Researcher: A lone tryptophan stands out in the largely helical site on our target, a bacterial stress responsive A/B barrel domain.

The target's sequence is: MIRHMLLVRWKPEFPEAQRQDWLDKVRALPEKIETIRSLSVGADVLDGQRSWDHGLVADFDSLDDVRAYAVHPDHLPLIAISGPNTEAMASVDFTI

The starting minibinder, 83 residues long, is: SFEYLLEVLKENLSKEELIKKIEINIKEALKEKRKSGLYSEKFVKNLEKVSEEEVKKAKKLKDVEEVKELLTAMVYALMGKYN

Predicted starting complex, target first:
Amino acid sequence: MIRHMLLVRWKPEFPEAQRQDWLDKVRALPEKIETIRSLSVGADVLDGQRSWDHGLVADFDSLDDVRAYAVHPDHLPLIAISGPNTEAMASVDFTI
Amino acid sequence: SFEYLLEVLKENLSKEELIKKIEINIKEALKEKRKSGLYSEKFVKNLEKVSEEEVKKAKKLKDVEEVKELLTAMVYALMGKYN
Repeated sequence: MIRHMLLVRWKPEFPEAQRQDWLDKVRALPEKIETIRSLSVGADVLDGQRSWDHGLVADFDSLDDVRAYAVHPDHLPLIAISGPNTEAMASVDFTI
Repeated sequence: SFEYLLEVLKENLSKEELIKKIEINIKEALKEKRKSGLYSEKFVKNLEKVSEEEVKKAKKLKDVEEVKELLTAMVYALMGKYN
């Protein structure tokens, strides 16, 4: 099983309402993408010096499932939102 | 380069002109990746397959803004910038 972890830092000009809309849509992805075994996404609540804005954790059966997820048709509209509006992203995909 | 494709997607082009320019430049971006030696042929072939599928979908869309949304997402995904 593969655990996908993502950290998101938004551009300052990207509005909070649109960040929330993105968050709600990401939470709904398991309804559309059956290979997502579990998904949790949320806003940072610590607000520390090294804190990012949002975190995402998702589990998949295999690395092939992660690769398909990366370009899945129901995922692409959310990438269209986050791609141009994030200052940075960081990720790690590891075996569990 | 995939970064150049993002600039192309901001241009004020017709749907047909945009798709044609993306098709040409995505082939160049994939050729650069293949030449770099940093990626396996299987990996580059998968990116090529995905790009061809998304371009086919784009050709069926009527609205140029929908085409831009689809292809922008594709370019970010191919660059590895996905959720």

How do they meet?

Modeller: The structures and binding effects are all computed, with nothing measured at the bench. The binder's V50, in helix 3, rests on target V71. In helix 4, its A73 lies against target L76, I79 and A80, and its Y76 against target G83 and P84. Its tail, K81, Y82 and N83, adds packing and hydrogen bonds, with N83 reaching that tryptophan, W22.

Researcher: Take A73G in the binder: good idea or bad idea for binding?

Modeller: Good idea; predicted affinity rises. Without alanine's methyl group, the position only grazes target L76, I79 and A80. Binder F43 gains contact with target R67, while binder K81 loses some contact with target G83 and T86. Perhaps removing the methyl lets the helices settle together more comfortably. This mutant becomes the working design.

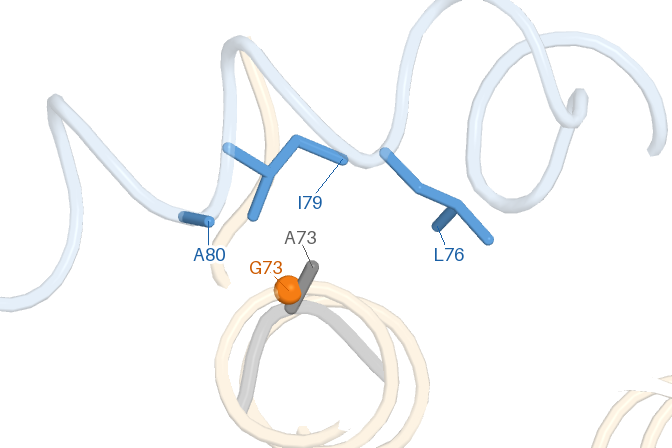
A73G beside target L76, I79 and A80, with the old side chain gray, the new one orange and target residues blue. Dashes in these pictures mark polar contacts in a single prediction; the text counts only contacts that most of the models share.

Researcher: So if I introduce Y82L, does binding go down?

Modeller: Yes, it is predicted to drop. The tail's tyrosine spans target Y69, A70, H75 and I79. Leucine keeps Y69 and A70 and adds target H4, but gives up H75 and I79. A broad aromatic ring seems to cover this surface better, so Y82 stays.

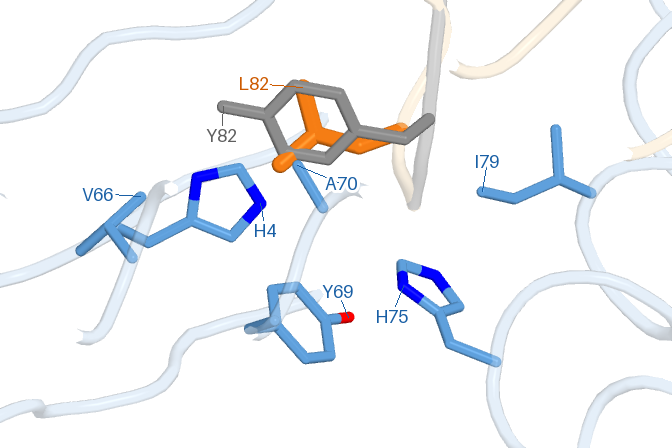
Y82L with target H4, Y69, A70, H75 and I79.

Researcher: Do N46L, D63S and E69T together reduce affinity for the target?

Modeller: No, they raise predicted affinity greatly. In helix 3, asparagine 46 merely brushes target V71, whereas leucine lies against V71 and R67, plausibly burying nonpolar surface. Loop position 63 has no lasting target contact either way, and position 69 in helix 4 still just skims target A80. This mutant alone cannot divide the credit, and all three changes carry forward.

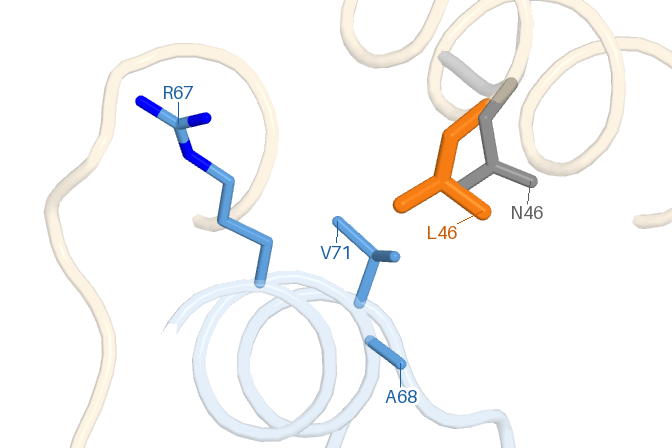
N46L with target R67, A68 and V71.

Researcher: Does L46K weaken or strengthen the association?

Modeller: It weakens it, in the prediction. Lysine trades leucine's contacts with target R67 and V71 for one with A68. A positive charge probably sits poorly beside an arginine and a nonpolar valine. L46 stays.

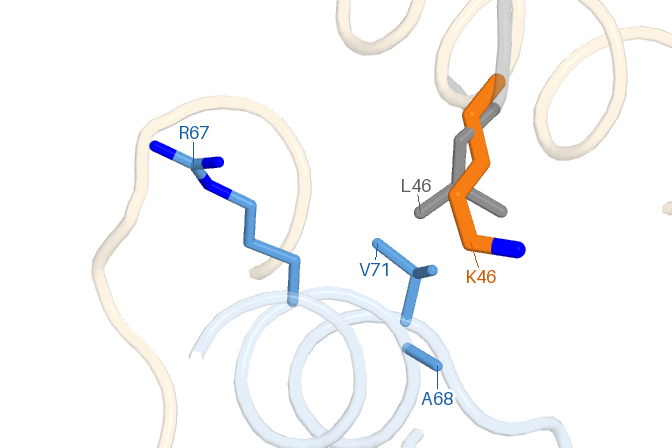
L46K with target R67, A68 and V71.

Researcher: Is the M74V mutant a stronger binder than the working design?

Modeller: No, it is modelled as about equivalent. Methionine and valine at this helix 4 position both make only glancing contact with target L76, so there seems little to lose by shortening the side chain. The change is not kept.

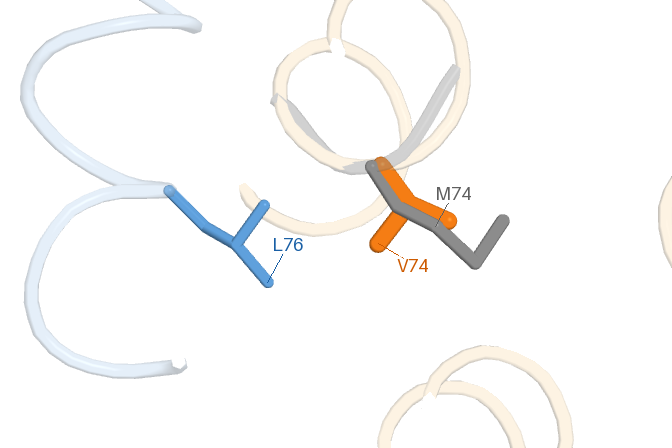
M74V with target L76.

Researcher: What verdict would you give G73V?

Modeller: Very unfavourable; predicted binding falls sharply. Valine presses against target L76, I79 and A80, which glycine hardly meets, and binder L46 gains target A68. But the binder loses K42's salt bridge to target D64, Y76's packing against target P84 and K81's hydrogen bond to the target G83 backbone. The branched side chain likely acts as a wedge, gaining local contact at the expense of the wider interface. Glycine stays.

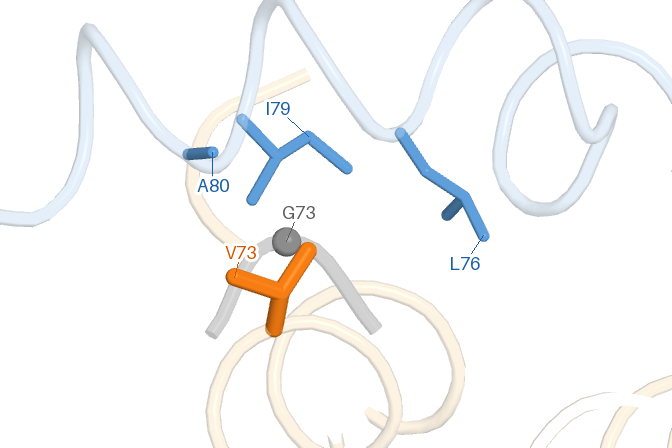
G73V with target L76, I79 and A80.

Researcher: F43Q, G73A and K81R together: good idea or bad?

Modeller: Bad idea; computed binding drops. Glutamine 43, in helix 3, still meets target R67, and alanine 73 rests on target L76 and A80. In the tail, arginine hydrogen-bonds to target T86 but lacks lysine's hold on target G83 and M89, although binder Y76 gains a bond to the G83 backbone. Any of these changes could be responsible, and none is kept.

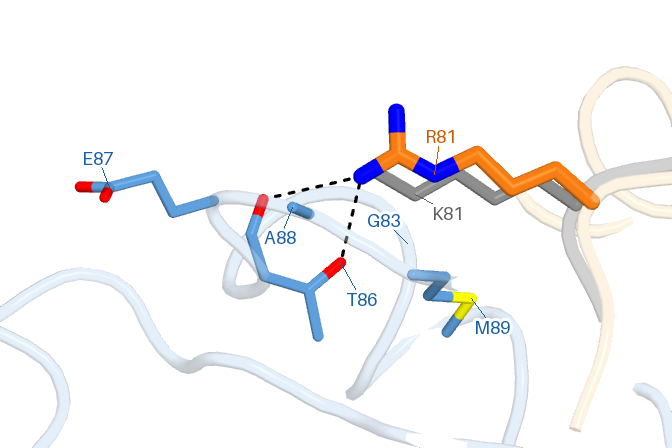
K81R with target G83, T86 and M89.

Researcher: Does going back with L46N reduce affinity?

Modeller: Yes, predicted affinity falls a long way. Leucine's packing against target R67 and V71 gives way to faint contact with those residues and A68. Since binder S63 and T69 remain, this isolates the leucine and suggests it supplies much of the earlier gain. A short polar amide presumably covers this patch poorly, so L46 stays.

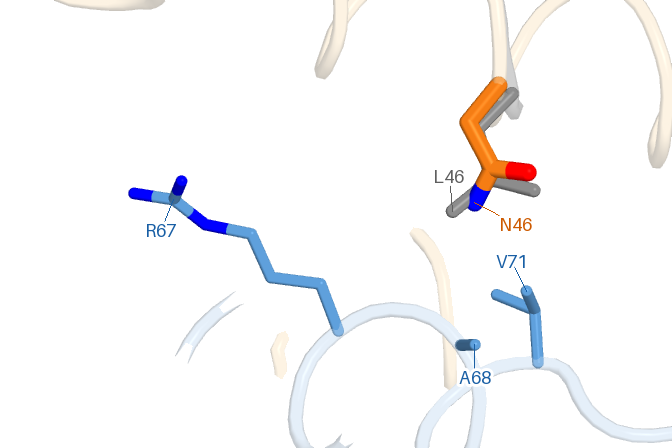
L46N with target R67, A68 and V71.

Researcher: Does N83W weaken or strengthen the association?

Modeller: It is predicted to weaken it severely. The binder's terminal asparagine nestles against target W22 and H75, hydrogen-bonding to H75 and S82 through its side chain and to H4, Y69 and H75 through its backbone. Tryptophan retains only the H4 bond and lies against target H4, A70 and I79. Binder K81 also loses bonds to target G83 and T86. The bulky ring apparently disturbs the tail, and N83 stays.

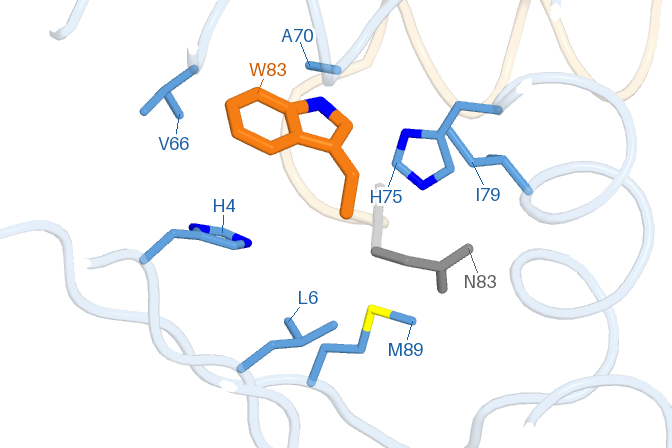
N83W with target H4, A70, H75 and I79.

Researcher: Is the N83F mutant stronger than the working design?

Modeller: No, far weaker by prediction. Phenylalanine reaches a largely hydrophobic pocket of target L6, V8, W22, L56, S82 and M89, and keeps backbone bonds to target Y69 and H75. Yet asparagine's side-chain bonds and the bond to target H4 vanish, and binder K81 again loses bonds to target G83 and T86. Filling the pocket seems not to repay the lost polar network, so the change is dropped.

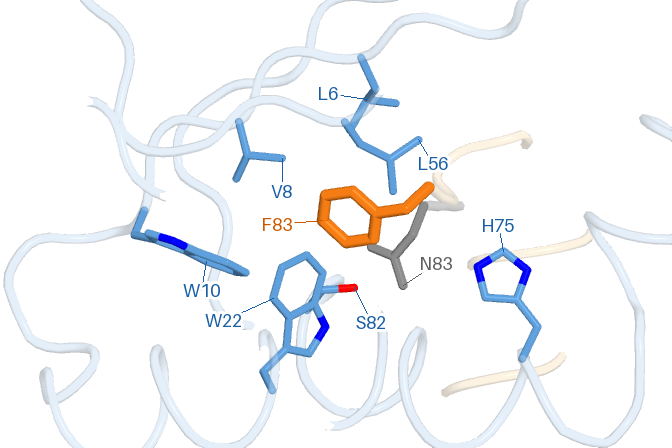
N83F with target L6, V8, W22, L56, H75 and S82.

Researcher: What is your verdict on L38E?

Modeller: Favourable; modelled binding goes up. Neither residue at this loop position makes lasting contact with the target. Nearby, binder K42 gains packing against target D64, and binder L47 against target V71. The effect may be indirect, through the seating of helix 3, but the contacts don't show how. E38 joins the working design.

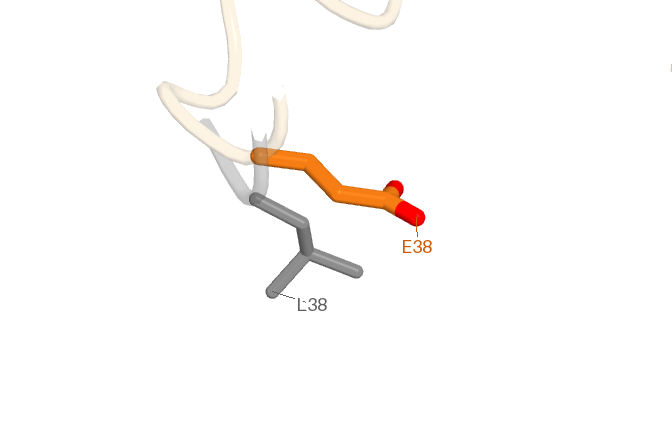
L38E, with no target residue close enough to be drawn.

Researcher: And F43I: good idea or bad?

Modeller: Bad idea; expected binding drops. Both side chains lean on target R67 from helix 3, so the contacts alone don't explain it. A flat aromatic ring may suit arginine's flat, charged end better than a branched aliphatic group does. F43 stays.

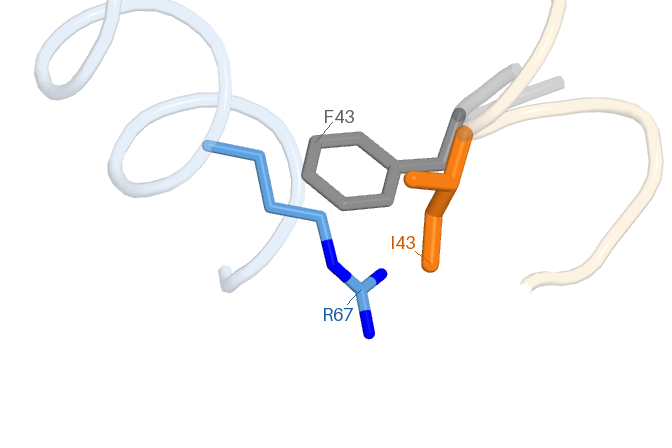
F43I with target R67.

Researcher: If I introduce V50I, K57Y and G73W, does binding go down?

Modeller: Yes, predicted binding drops steeply. In the working design, helix 3 sets V50 against target V71 and K57 lightly against target P73, while G73 skims target L76, I79 and A80. The mutant cannot be placed reliably, so its contacts are unknown. Tryptophan crowding that close approach is a reasonable suspect, but it isn't isolated. All three changes are discarded.

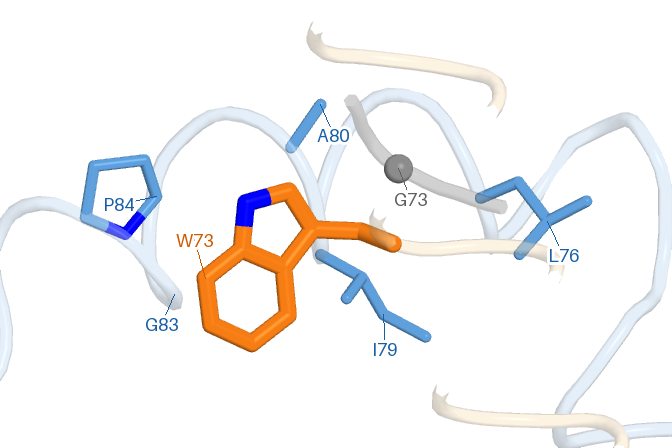
G73W with target L76, I79, A80, G83 and P84.

Researcher: Does E54Q reduce affinity?

Modeller: No, it leaves predicted affinity about where it is. Glutamate and glutamine both reach from helix 3 to lie against target L76. They are similar in shape, and the charge appears unimportant for that contact. The working design keeps E54.

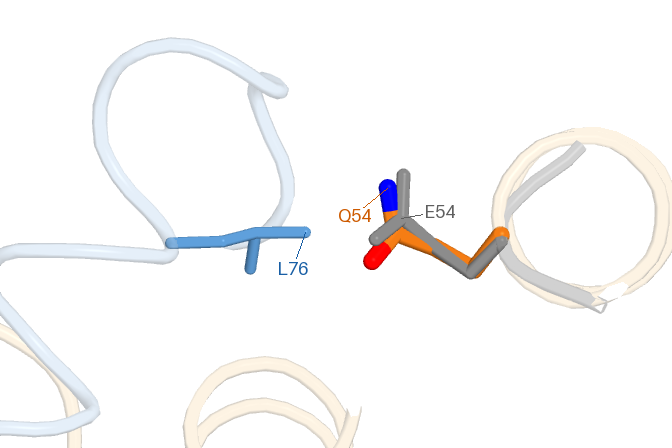
E54Q with target L76.

Researcher: Does M74F weaken or strengthen the association?

Modeller: Neither, as modelled. Phenylalanine settles against target V71 and L76, where methionine only brushes L76. The added contact brings no clear benefit, which, together with the valine result, suggests a tolerant position. M74 stays.

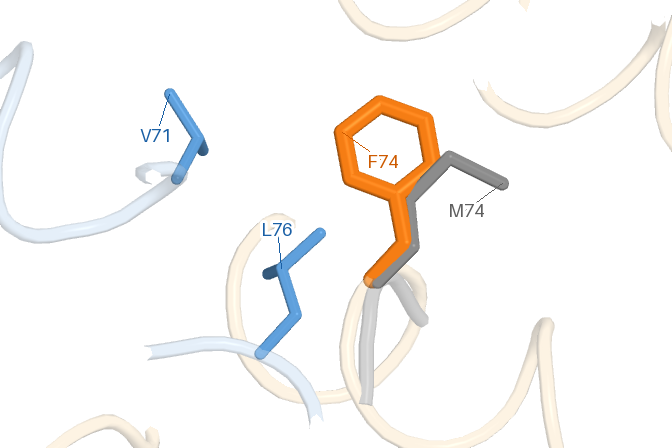
M74F with target V71 and L76.

Researcher: Is a mutant with F43G, V50I and G73L a stronger binder?

Modeller: No, it is predicted to be much weaker, and the binder shifts on the target. Glycine 43 gives up target R67, isoleucine 50 meets target A68 as well as V71, and leucine 73 pushes against target I79 and A80. Other binder residues pick up target D64 and R67, but K42 loses its salt bridge and L46 leaves target V71. Losing the ring and adding bulk at 73 could both contribute. None of this carries forward.

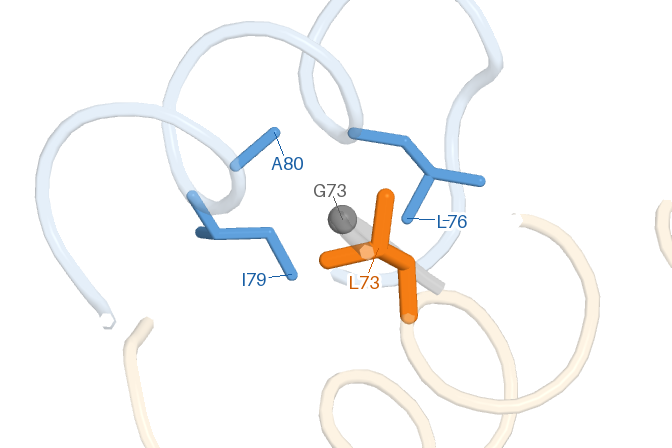
G73L with target L76, I79 and A80.

Researcher: What verdict does T72S get?

Modeller: Neutral; computed binding is essentially flat. Threonine in helix 4 contacts target A80 and P84, while the smaller serine only grazes A80. Binder N83 gains a backbone bond to target H75. Threonine's methyl seems dispensable, but with no clear gain, T72 stays.

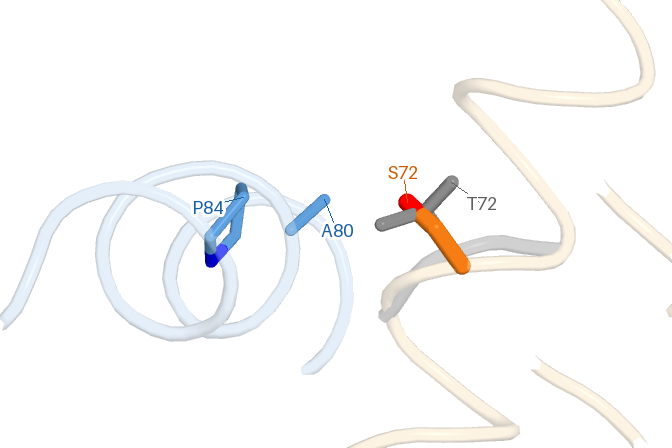
T72S with target A80 and P84.

Researcher: G73A by itself: good idea or bad?

Modeller: Bad idea; predicted binding falls. Alanine makes firmer contact than glycine with target L76 and A80, but binder T72 loses A80. New hydrogen bonds from binder N83 to target W22 and H75 evidently don't compensate. Even a methyl appears to crowd this spot, so G73 stays.

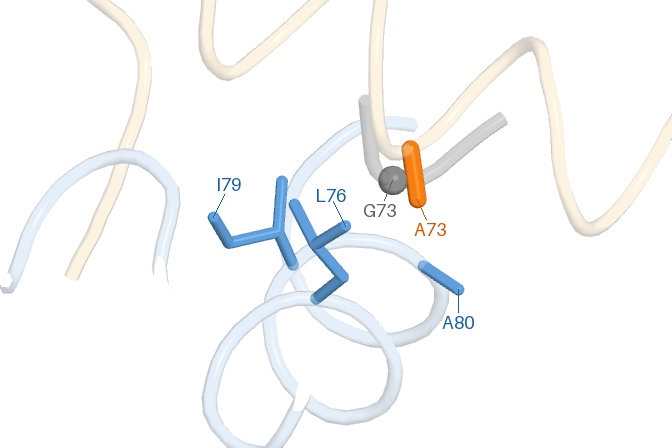
G73A with target L76, I79 and A80.

Researcher: If I introduce E7K, F43I and K81L, does binding go down?

Modeller: Yes, it drops in the prediction. Position 7, in helix 1, has no stable target contact either way, and isoleucine 43 still meets target R67. Leucine 81 loses lysine's hydrogen bonds to target G83 and T86, and only skims target I79 and M89. F43I is unfavourable alone, so the cost of K81L is uncertain. These changes are left out.

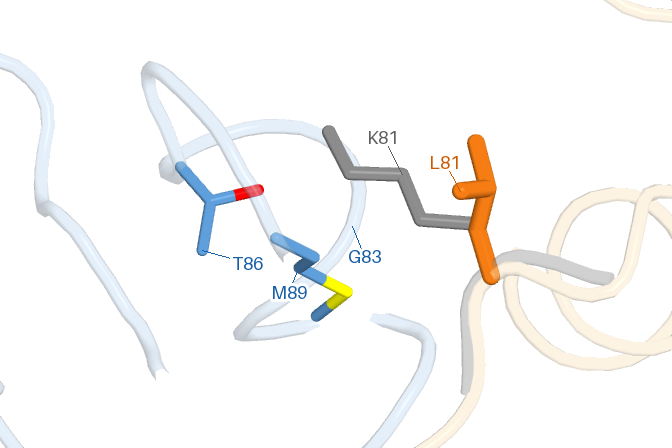
K81L with target G83, T86 and M89.

Researcher: Which design comes out best overall?

Modeller: The one carrying L38E, N46L, D63S, E69T and A73G. It is predicted to bind far better than the start, with a confidently modelled interface.

Its sequence is: SFEYLLEVLKENLSKEELIKKIEINIKEALKEKRKSGEYSEKFVKLLEKVSEEEVKKAKKLKSVEEVKTLLTGMVYALMGKYN

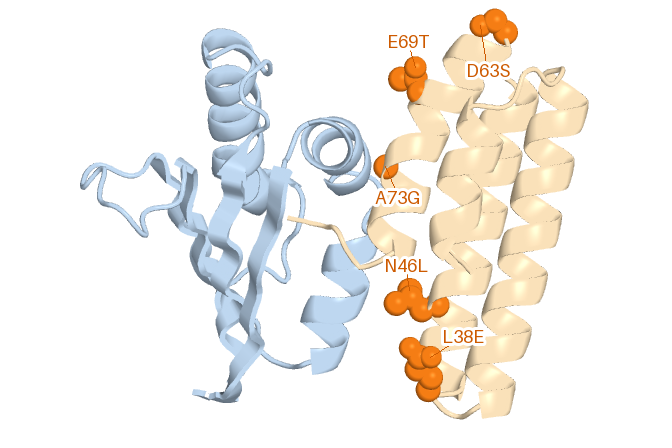
The whole final complex, with the target pale blue, the binder pale orange and side chains that differ from the start as orange spheres.

Researcher: So what does this target want from a binder?

Modeller: The predictions favor a nonpolar face on helix 3 against target R67, A68 and V71. That means leucine at 46, rather than asparagine or lysine, and an aromatic ring at 43. Binder L47 and V50 also cover target V71, and K42 pairs with target D64. Glutamate at 38 seems to help indirectly.

Where helix 4 passes target L76, I79 and A80, they favor glycine at 73: alanine costs predicted affinity, and valine costs much more. Binder positions 54, 72 and 74 tolerate the changes tried.

In the tail, they favor tyrosine at 82 and a small, hydrogen-bonding asparagine at 83, beside target W22, H75 and S82. Lysine at 81 bonds to target G83 and T86, though it is never changed alone. Avoid bulk at 73 and large aromatics at 83, where new local packing comes with lost polar contacts and weaker predicted binding.